The target is the GAE domain of human AP-1 complex subunit gamma-like 2.

Target sequence: APIPDLKVFEREGVQLNLSFIRPPENPALLLITITATNFSEGDVTHFICQAAVPKSLQLQLQAPSGNTVPARGGLPITQLFRILNPNKAPLRLKLRLTYDHFHQSVQEIFEVNNLP

Starting minibinder sequence: MFPQERAHLKRLKEKLKKRGVTISVEELDEILKKNGFNLVEDDGDMLFLIPLSDETVEKAKKIVEAN

Predicted structure:
Amino acid sequence: APIPDLKVFEREGVQLNLSFIRPPENPALLLITITATNFSEGDVTHFICQAAVPKSLQLQLQAPSGNTVPARGGLPITQLFRILNPNKAPLRLKLRLTYDHFHQSVQEIFEVNNLP
Amino acid sequence: MFPQERAHLKRLKEKLKKRGVTISVEELDEILKKNGFNLVEDDGDMLFLIPLSDETVEKAKKIVEAN
């Protein structure tokens, strides 16, 4: 069965969703796709999502699809994170989001709860 | 060097190669550290990886080429 998505951030119409894939051919690998959406009246620009996992795990950030999410449901940003956890250590994930919205700089730092 | 830091440096090395710069991971690490260019932020028990945007890769390229 597919792993359910997780909505991890909402602020003034800007949302961040995580989707998860565990490829059966590599059980140590977890693929996380972030999707940033914007249903507000103002564009999101200079969007950066930084991620952290415990030092014993390996995290690879692939290039995001862009750094802008236009207003009113414009084209989302997607980005793939690859996490290797061969020893099945407890997974923790911390995110730092930075972006401009309504002419203000936004920075939010949080740990993701309820990881599958 | 932590495993995820080494992996991130290797990804930067590959992106630099596509831009015409060939450099070992070890030499890249040395040059970037000498010039205060950080690819990770250590918050005590976790490492934040700096995304390898075109701007970040181009900045790293300029640093390597100057050294």

All structures and outcomes here come from computation, and none has been measured in an experiment.

## Candidate 1: Phe48

The first change is phenylalanine 48 to leucine, in the binder's second strand, where the ring lies against target Gln50, Ala51, Ala52, Lys94, Leu95 and Arg96. The candidate is a better predicted binder than the start and becomes the incumbent.

Leucine keeps target Gln50, Ala51, Ala52 and Arg96 but gives up Lys94 and Leu95, while binder Met46 loses target Leu93. A smaller hydrophobic side chain may fit more easily against these strands, though the contacts alone do not explain the gain.

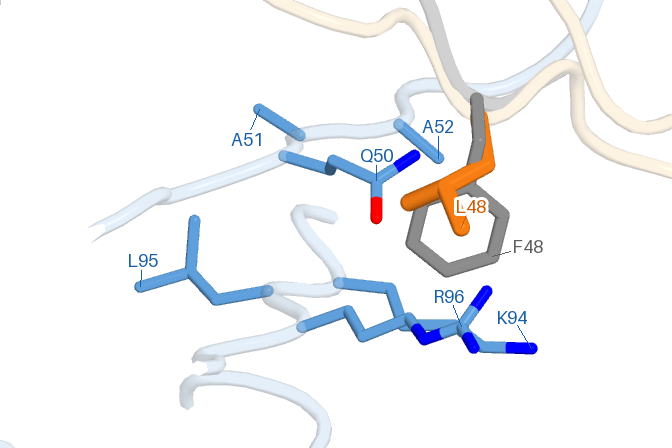
Phenylalanine 48 to leucine, with the old side chain in gray, the new one in orange, and target residues including Gln50, Ala52, Lys94 and Arg96 in blue. Throughout, dashed lines are the polar contacts of just the one model drawn; the text goes by what most predictions agree on, which may be fewer bonds.

## Candidate 2: Met46

Methionine 46 to glutamate alters a binder loop residue nestled among target Ala52, Val53, Pro54, Arg92 and Lys94. Predicted affinity decreases sharply, and the incumbent stays.

The binder can no longer be placed reliably on the target. Despite the positive charges nearby, this site probably needs a nonpolar group against the alanine, valine, proline and the hydrocarbon stems of the basic residues.

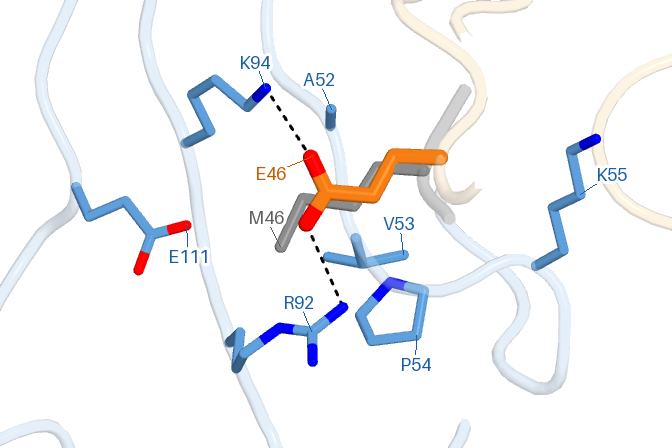
Methionine 46 to glutamate, beside target Ala52, Val53, Pro54, Arg92 and Lys94.

## Candidate 3: Pro51

Binder Pro51, in the loop after the second strand, touches target Ile48, Cys49, Gln50 and Leu61. Changing proline 51 to valine gives a far poorer predicted binder, which is set aside.

Valine reaches only target Pro64. Among other shifts, the backbone hydrogen bond between binder Asp45 and target Lys55 disappears, and one forms between binder Leu47 and target Val53. Leaving the patch that proline covers is the likely cost.

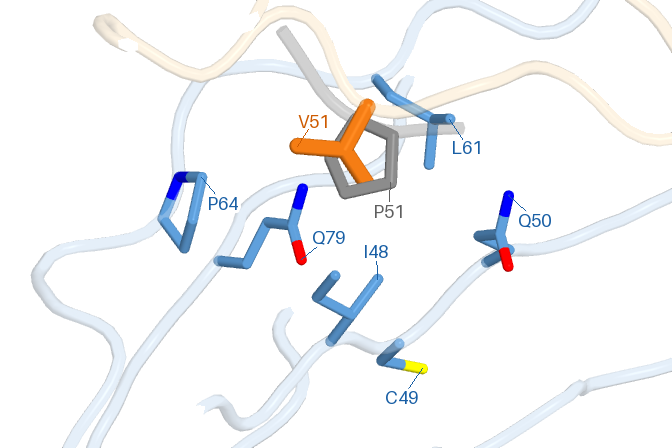
Proline 51 to valine, with target Ile48, Cys49, Gln50, Leu61 and Pro64.

## Candidate 4: Met46

Methionine 46 to leucine returns to the binder residue that meets target Ala52, Val53, Pro54, Arg92 and Lys94. The candidate is predicted to bind worse, so methionine remains.

Leucine touches the same residues, although binder Leu48 loses target Arg96. Staying nonpolar appears less damaging than adding a charge, but the flexible, unbranched methionine may follow this surface more closely.

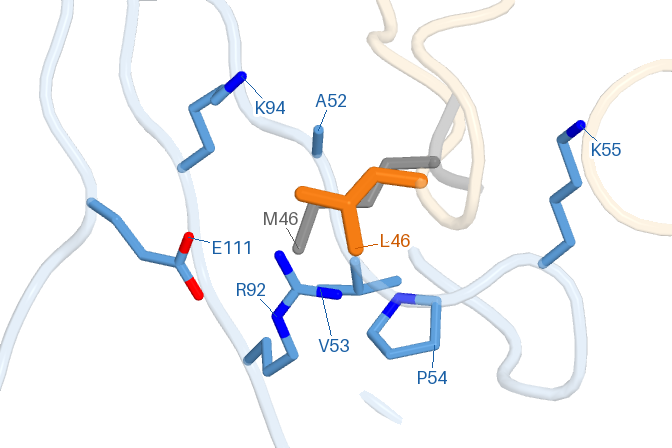
Methionine 46 to leucine, among target Ala52, Val53, Pro54, Arg92 and Lys94.

## Candidate 5: Leu52

Leucine 52 to isoleucine affects a binder loop residue that only grazes target Ala63. Predicted affinity is essentially unchanged, and the incumbent is kept.

Isoleucine is equally marginal there, which suggests that the side chain contributes little. New contacts from the binder's first helix to target Leu59, Leu61 and Gln62 bring no evident benefit.

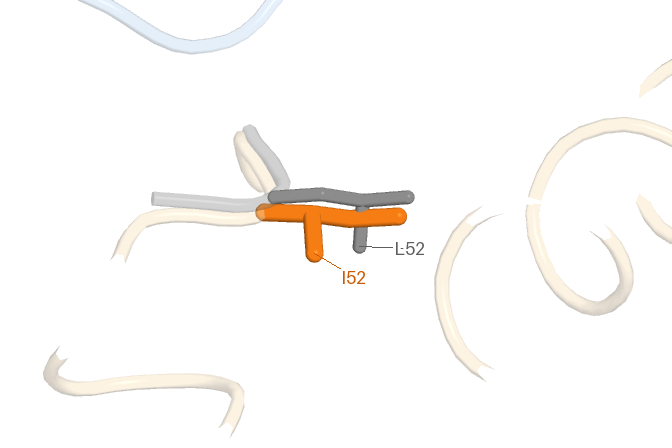
Leucine 52 to isoleucine, with no target residue near enough to be drawn.

## Candidate 6: Gln4

In the binder's first helix, Gln4 hydrogen bonds to the backbone of target Pro54 and Leu57 and rests against Gln58. With glutamine 4 to tryptophan, predicted affinity decreases slightly, and the change is dropped.

Tryptophan lies against target Val53, Leu57, Gln58 and Leu59 and still bonds to the Leu57 backbone. The bond to target Pro54 is gone, as is the one from binder Gly44 to target Lys55. The added nonpolar contact seems not quite to repay those losses.

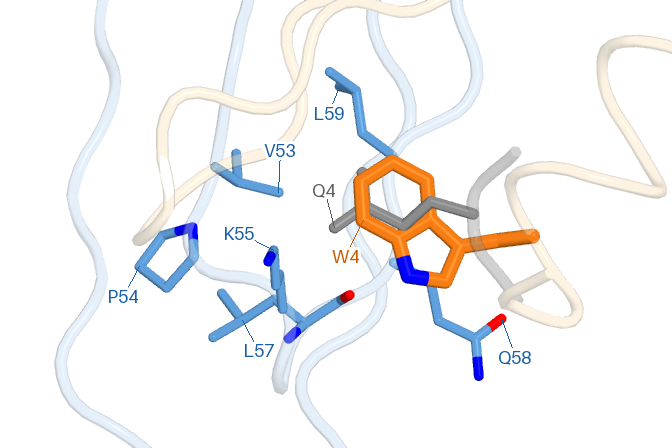
Glutamine 4 to tryptophan, with target Val53, Pro54, Leu57, Gln58 and Leu59.

## Candidate 7: Asp45

Aspartate 45 to glutamate lengthens a binder loop residue that shares a backbone hydrogen bond with target Lys55 and a salt bridge with target Arg92. This candidate is predicted to bind slightly better and takes over as the incumbent.

Glutamate makes the same interactions. Its extra methylene may let the charge reach the arginine more comfortably, but no new contact accounts for the small gain.

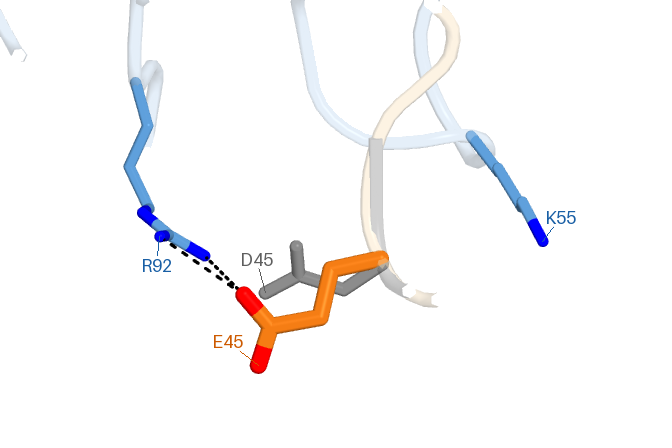
Aspartate 45 to glutamate, next to target Lys55 and Arg92.

## Candidate 8: Phe2

Near the binder's N-terminus, Phe2 leans on target Lys55. Changing phenylalanine 2 to serine leaves predicted affinity about where it is, and phenylalanine is retained.

Serine makes no lasting contact with the target, so the ring's contact with the lysine is probably worth little.

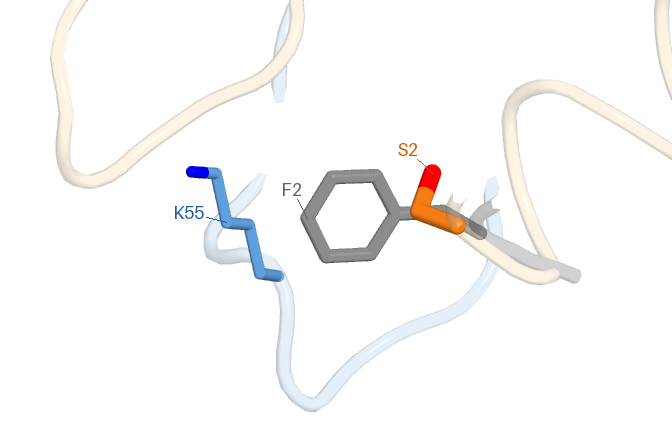
Phenylalanine 2 to serine, with target Lys55.

## Candidate 9: Met46

Methionine 46 to glutamate comes up again, now with Glu45 beside it in the binder. The methionine still sits against target Ala52, Val53, Pro54, Arg92 and Lys94. The result is a much poorer predicted binder, and the incumbent stands.

Once more, no dependable bound arrangement emerges. The likely penalty is again that of drawing a carboxylate out of water onto a largely nonpolar surface.

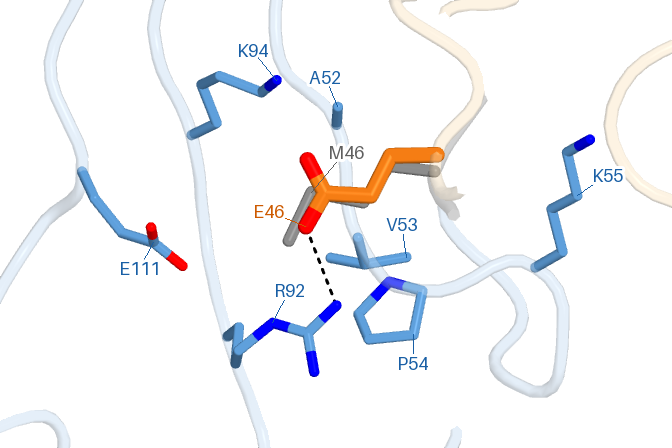
Methionine 46 to glutamate, with target Ala52, Val53, Pro54, Arg92, Lys94 and Glu111.

## Candidate 10: Glu55

Glutamate 55 to histidine falls in the binder's third helix, where the glutamate just brushes target Asn67. The candidate is predicted to bind about as well as the incumbent and is not adopted.

Histidine finds no consistent partner on the target. The position appears too peripheral for this swap to matter.

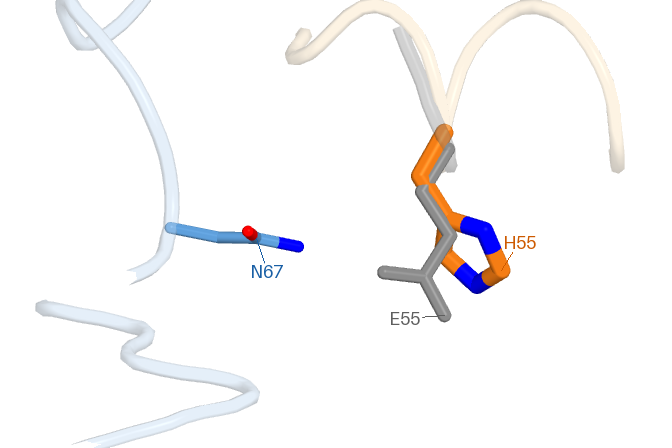
Glutamate 55 to histidine, near target Asn67.

## Candidate 11: Leu47

Leu47, in the binder's second strand, lies alongside target Lys55. On changing leucine 47 to isoleucine, predicted affinity decreases, so leucine stays.

Isoleucine still touches that lysine. Binder Met46 loses target Lys94, while binder Arg11 gains a hydrogen bond to the backbone of target Leu59. Branching closer to the backbone may disturb the seating of the neighboring methionine.

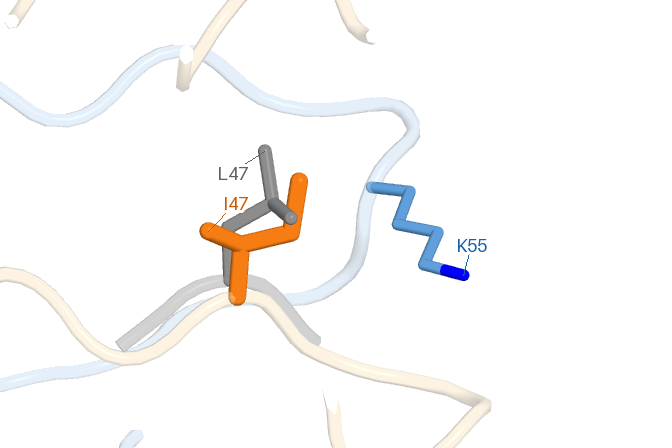
Leucine 47 to isoleucine, beside target Lys55.

## Candidate 12: Leu49

Leucine 49 to proline alters a binder strand residue whose backbone pairs with target Ala51 and whose side chain meets target Leu59 and Leu61. The candidate is predicted to bind far worse and is discarded.

The binder shifts on the target, and the proline backbone bonds to target Arg96 instead. Binder Gln4, Arg11 and Gly44 lose their respective contacts with target Leu57, Gln60 and Lys55. Proline lacks an amide hydrogen and restricts the backbone, so it probably breaks the strand pairing as well as removing leucine's nonpolar contact.

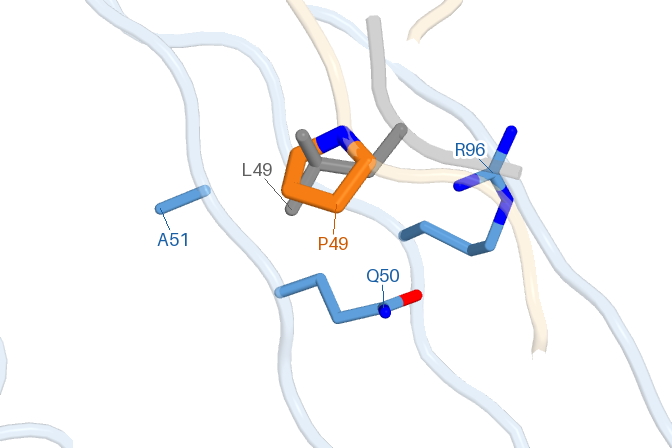
Leucine 49 to proline, with the old binder laid onto the new pose beside target Gln50, Ala51 and Arg96.

## Candidate 13: Glu41

From the binder's first strand, Glu41 forms a salt bridge with target Arg96. With glutamate 41 to histidine, predicted affinity decreases greatly, and the incumbent holds.

The modelled complex is too uncertain for new contacts to be read. Histidine is mostly uncharged at neutral pH, so loss of the charge pair is a plausible cause.

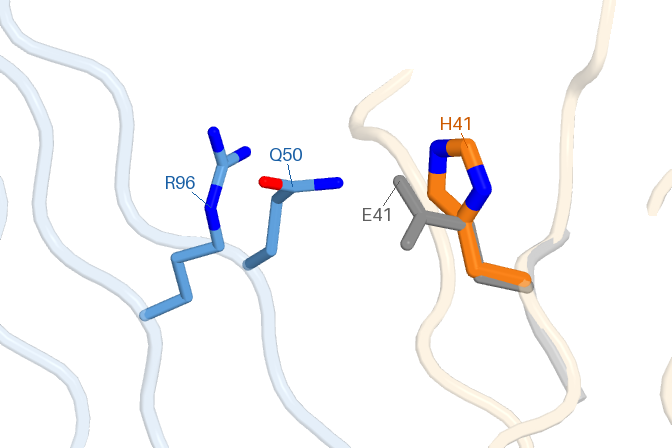
Glutamate 41 to histidine, with target Gln50 and Arg96.

## Candidate 14: Pro51

Proline 51 to leucine revisits the binder residue covering target Ile48, Cys49, Gln50 and Leu61. The candidate is a comparable predicted binder, and proline is kept.

Leucine holds on to target Ile48 and Gln50, reaches Pro64, and hydrogen bonds through its backbone to that same glutamine. The proline ring therefore seems dispensable. Leucine may be tolerated where the shorter valine is not because it stays on the original patch.

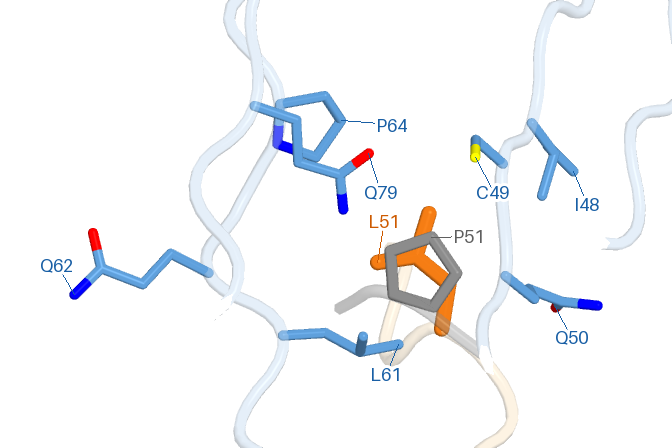
Proline 51 to leucine, with target Ile48, Cys49, Gln50, Leu61 and Pro64.

## Candidate 15: Ile50

Isoleucine 50 to methionine sits just past the binder's second strand, where the isoleucine touches target Gln50. Predicted affinity increases markedly, and the candidate becomes the incumbent.

Methionine touches the same glutamine, so the contacts leave this large gain unexplained. An unbranched side chain may settle against it more closely or ease the local backbone.

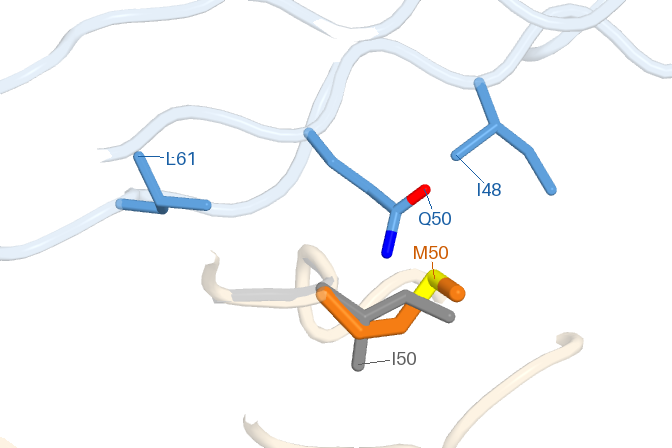
Isoleucine 50 to methionine, with target Ile48, Gln50 and Leu61.

## The final design

Candidate 15 is the best overall, a far better predicted binder than the start, with a confidently modelled interface. It carries phenylalanine 48 to leucine, aspartate 45 to glutamate and isoleucine 50 to methionine.

Final sequence: MFPQERAHLKRLKEKLKKRGVTISVEELDEILKKNGFNLVEDDGEMLLLMPLSDETVEKAKKIVEAN

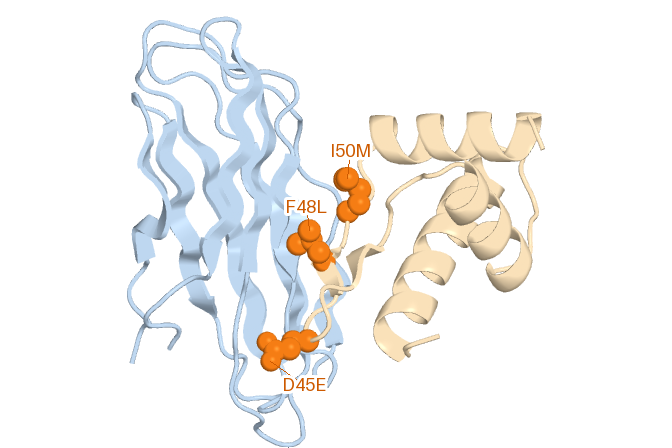
The whole final complex, with the target in pale blue, the binder in pale orange and the side chains that differ from the start as orange spheres.

## What the target wants

The predictions favor a binder that lays residues 45 to 51 along the target stretch from Ile48 to Lys55, with backbone hydrogen bonds from binder Leu49 to target Ala51 and from binder Glu45 to target Lys55. Binder positions 46 to 51 do best with nonpolar side chains of particular shapes: methionine at 46 and 50, leucine at 47, 48 and 49, and proline or leucine at 51. Touching more of the target is no guarantee, since leucine outdoes phenylalanine at 48.

Around this core, the predictions favor acidic binder residues facing the target's basic ones, above all Glu41 opposite Arg96, with glutamate slightly preferred at 45 opposite Arg92. Binder Asp42 and Asp43 pair with target Lys55 and Lys94, though neither is tested. Glutamine is marginally preferred to tryptophan at binder position 4, and the changes tried at 2, 52 and 55 make little difference.

The binder changes most strongly disfavored are glutamate at 46, proline at 49, histidine at 41 and valine at 51. Leucine at 46 and isoleucine at 47 carry smaller predicted costs and are also best avoided.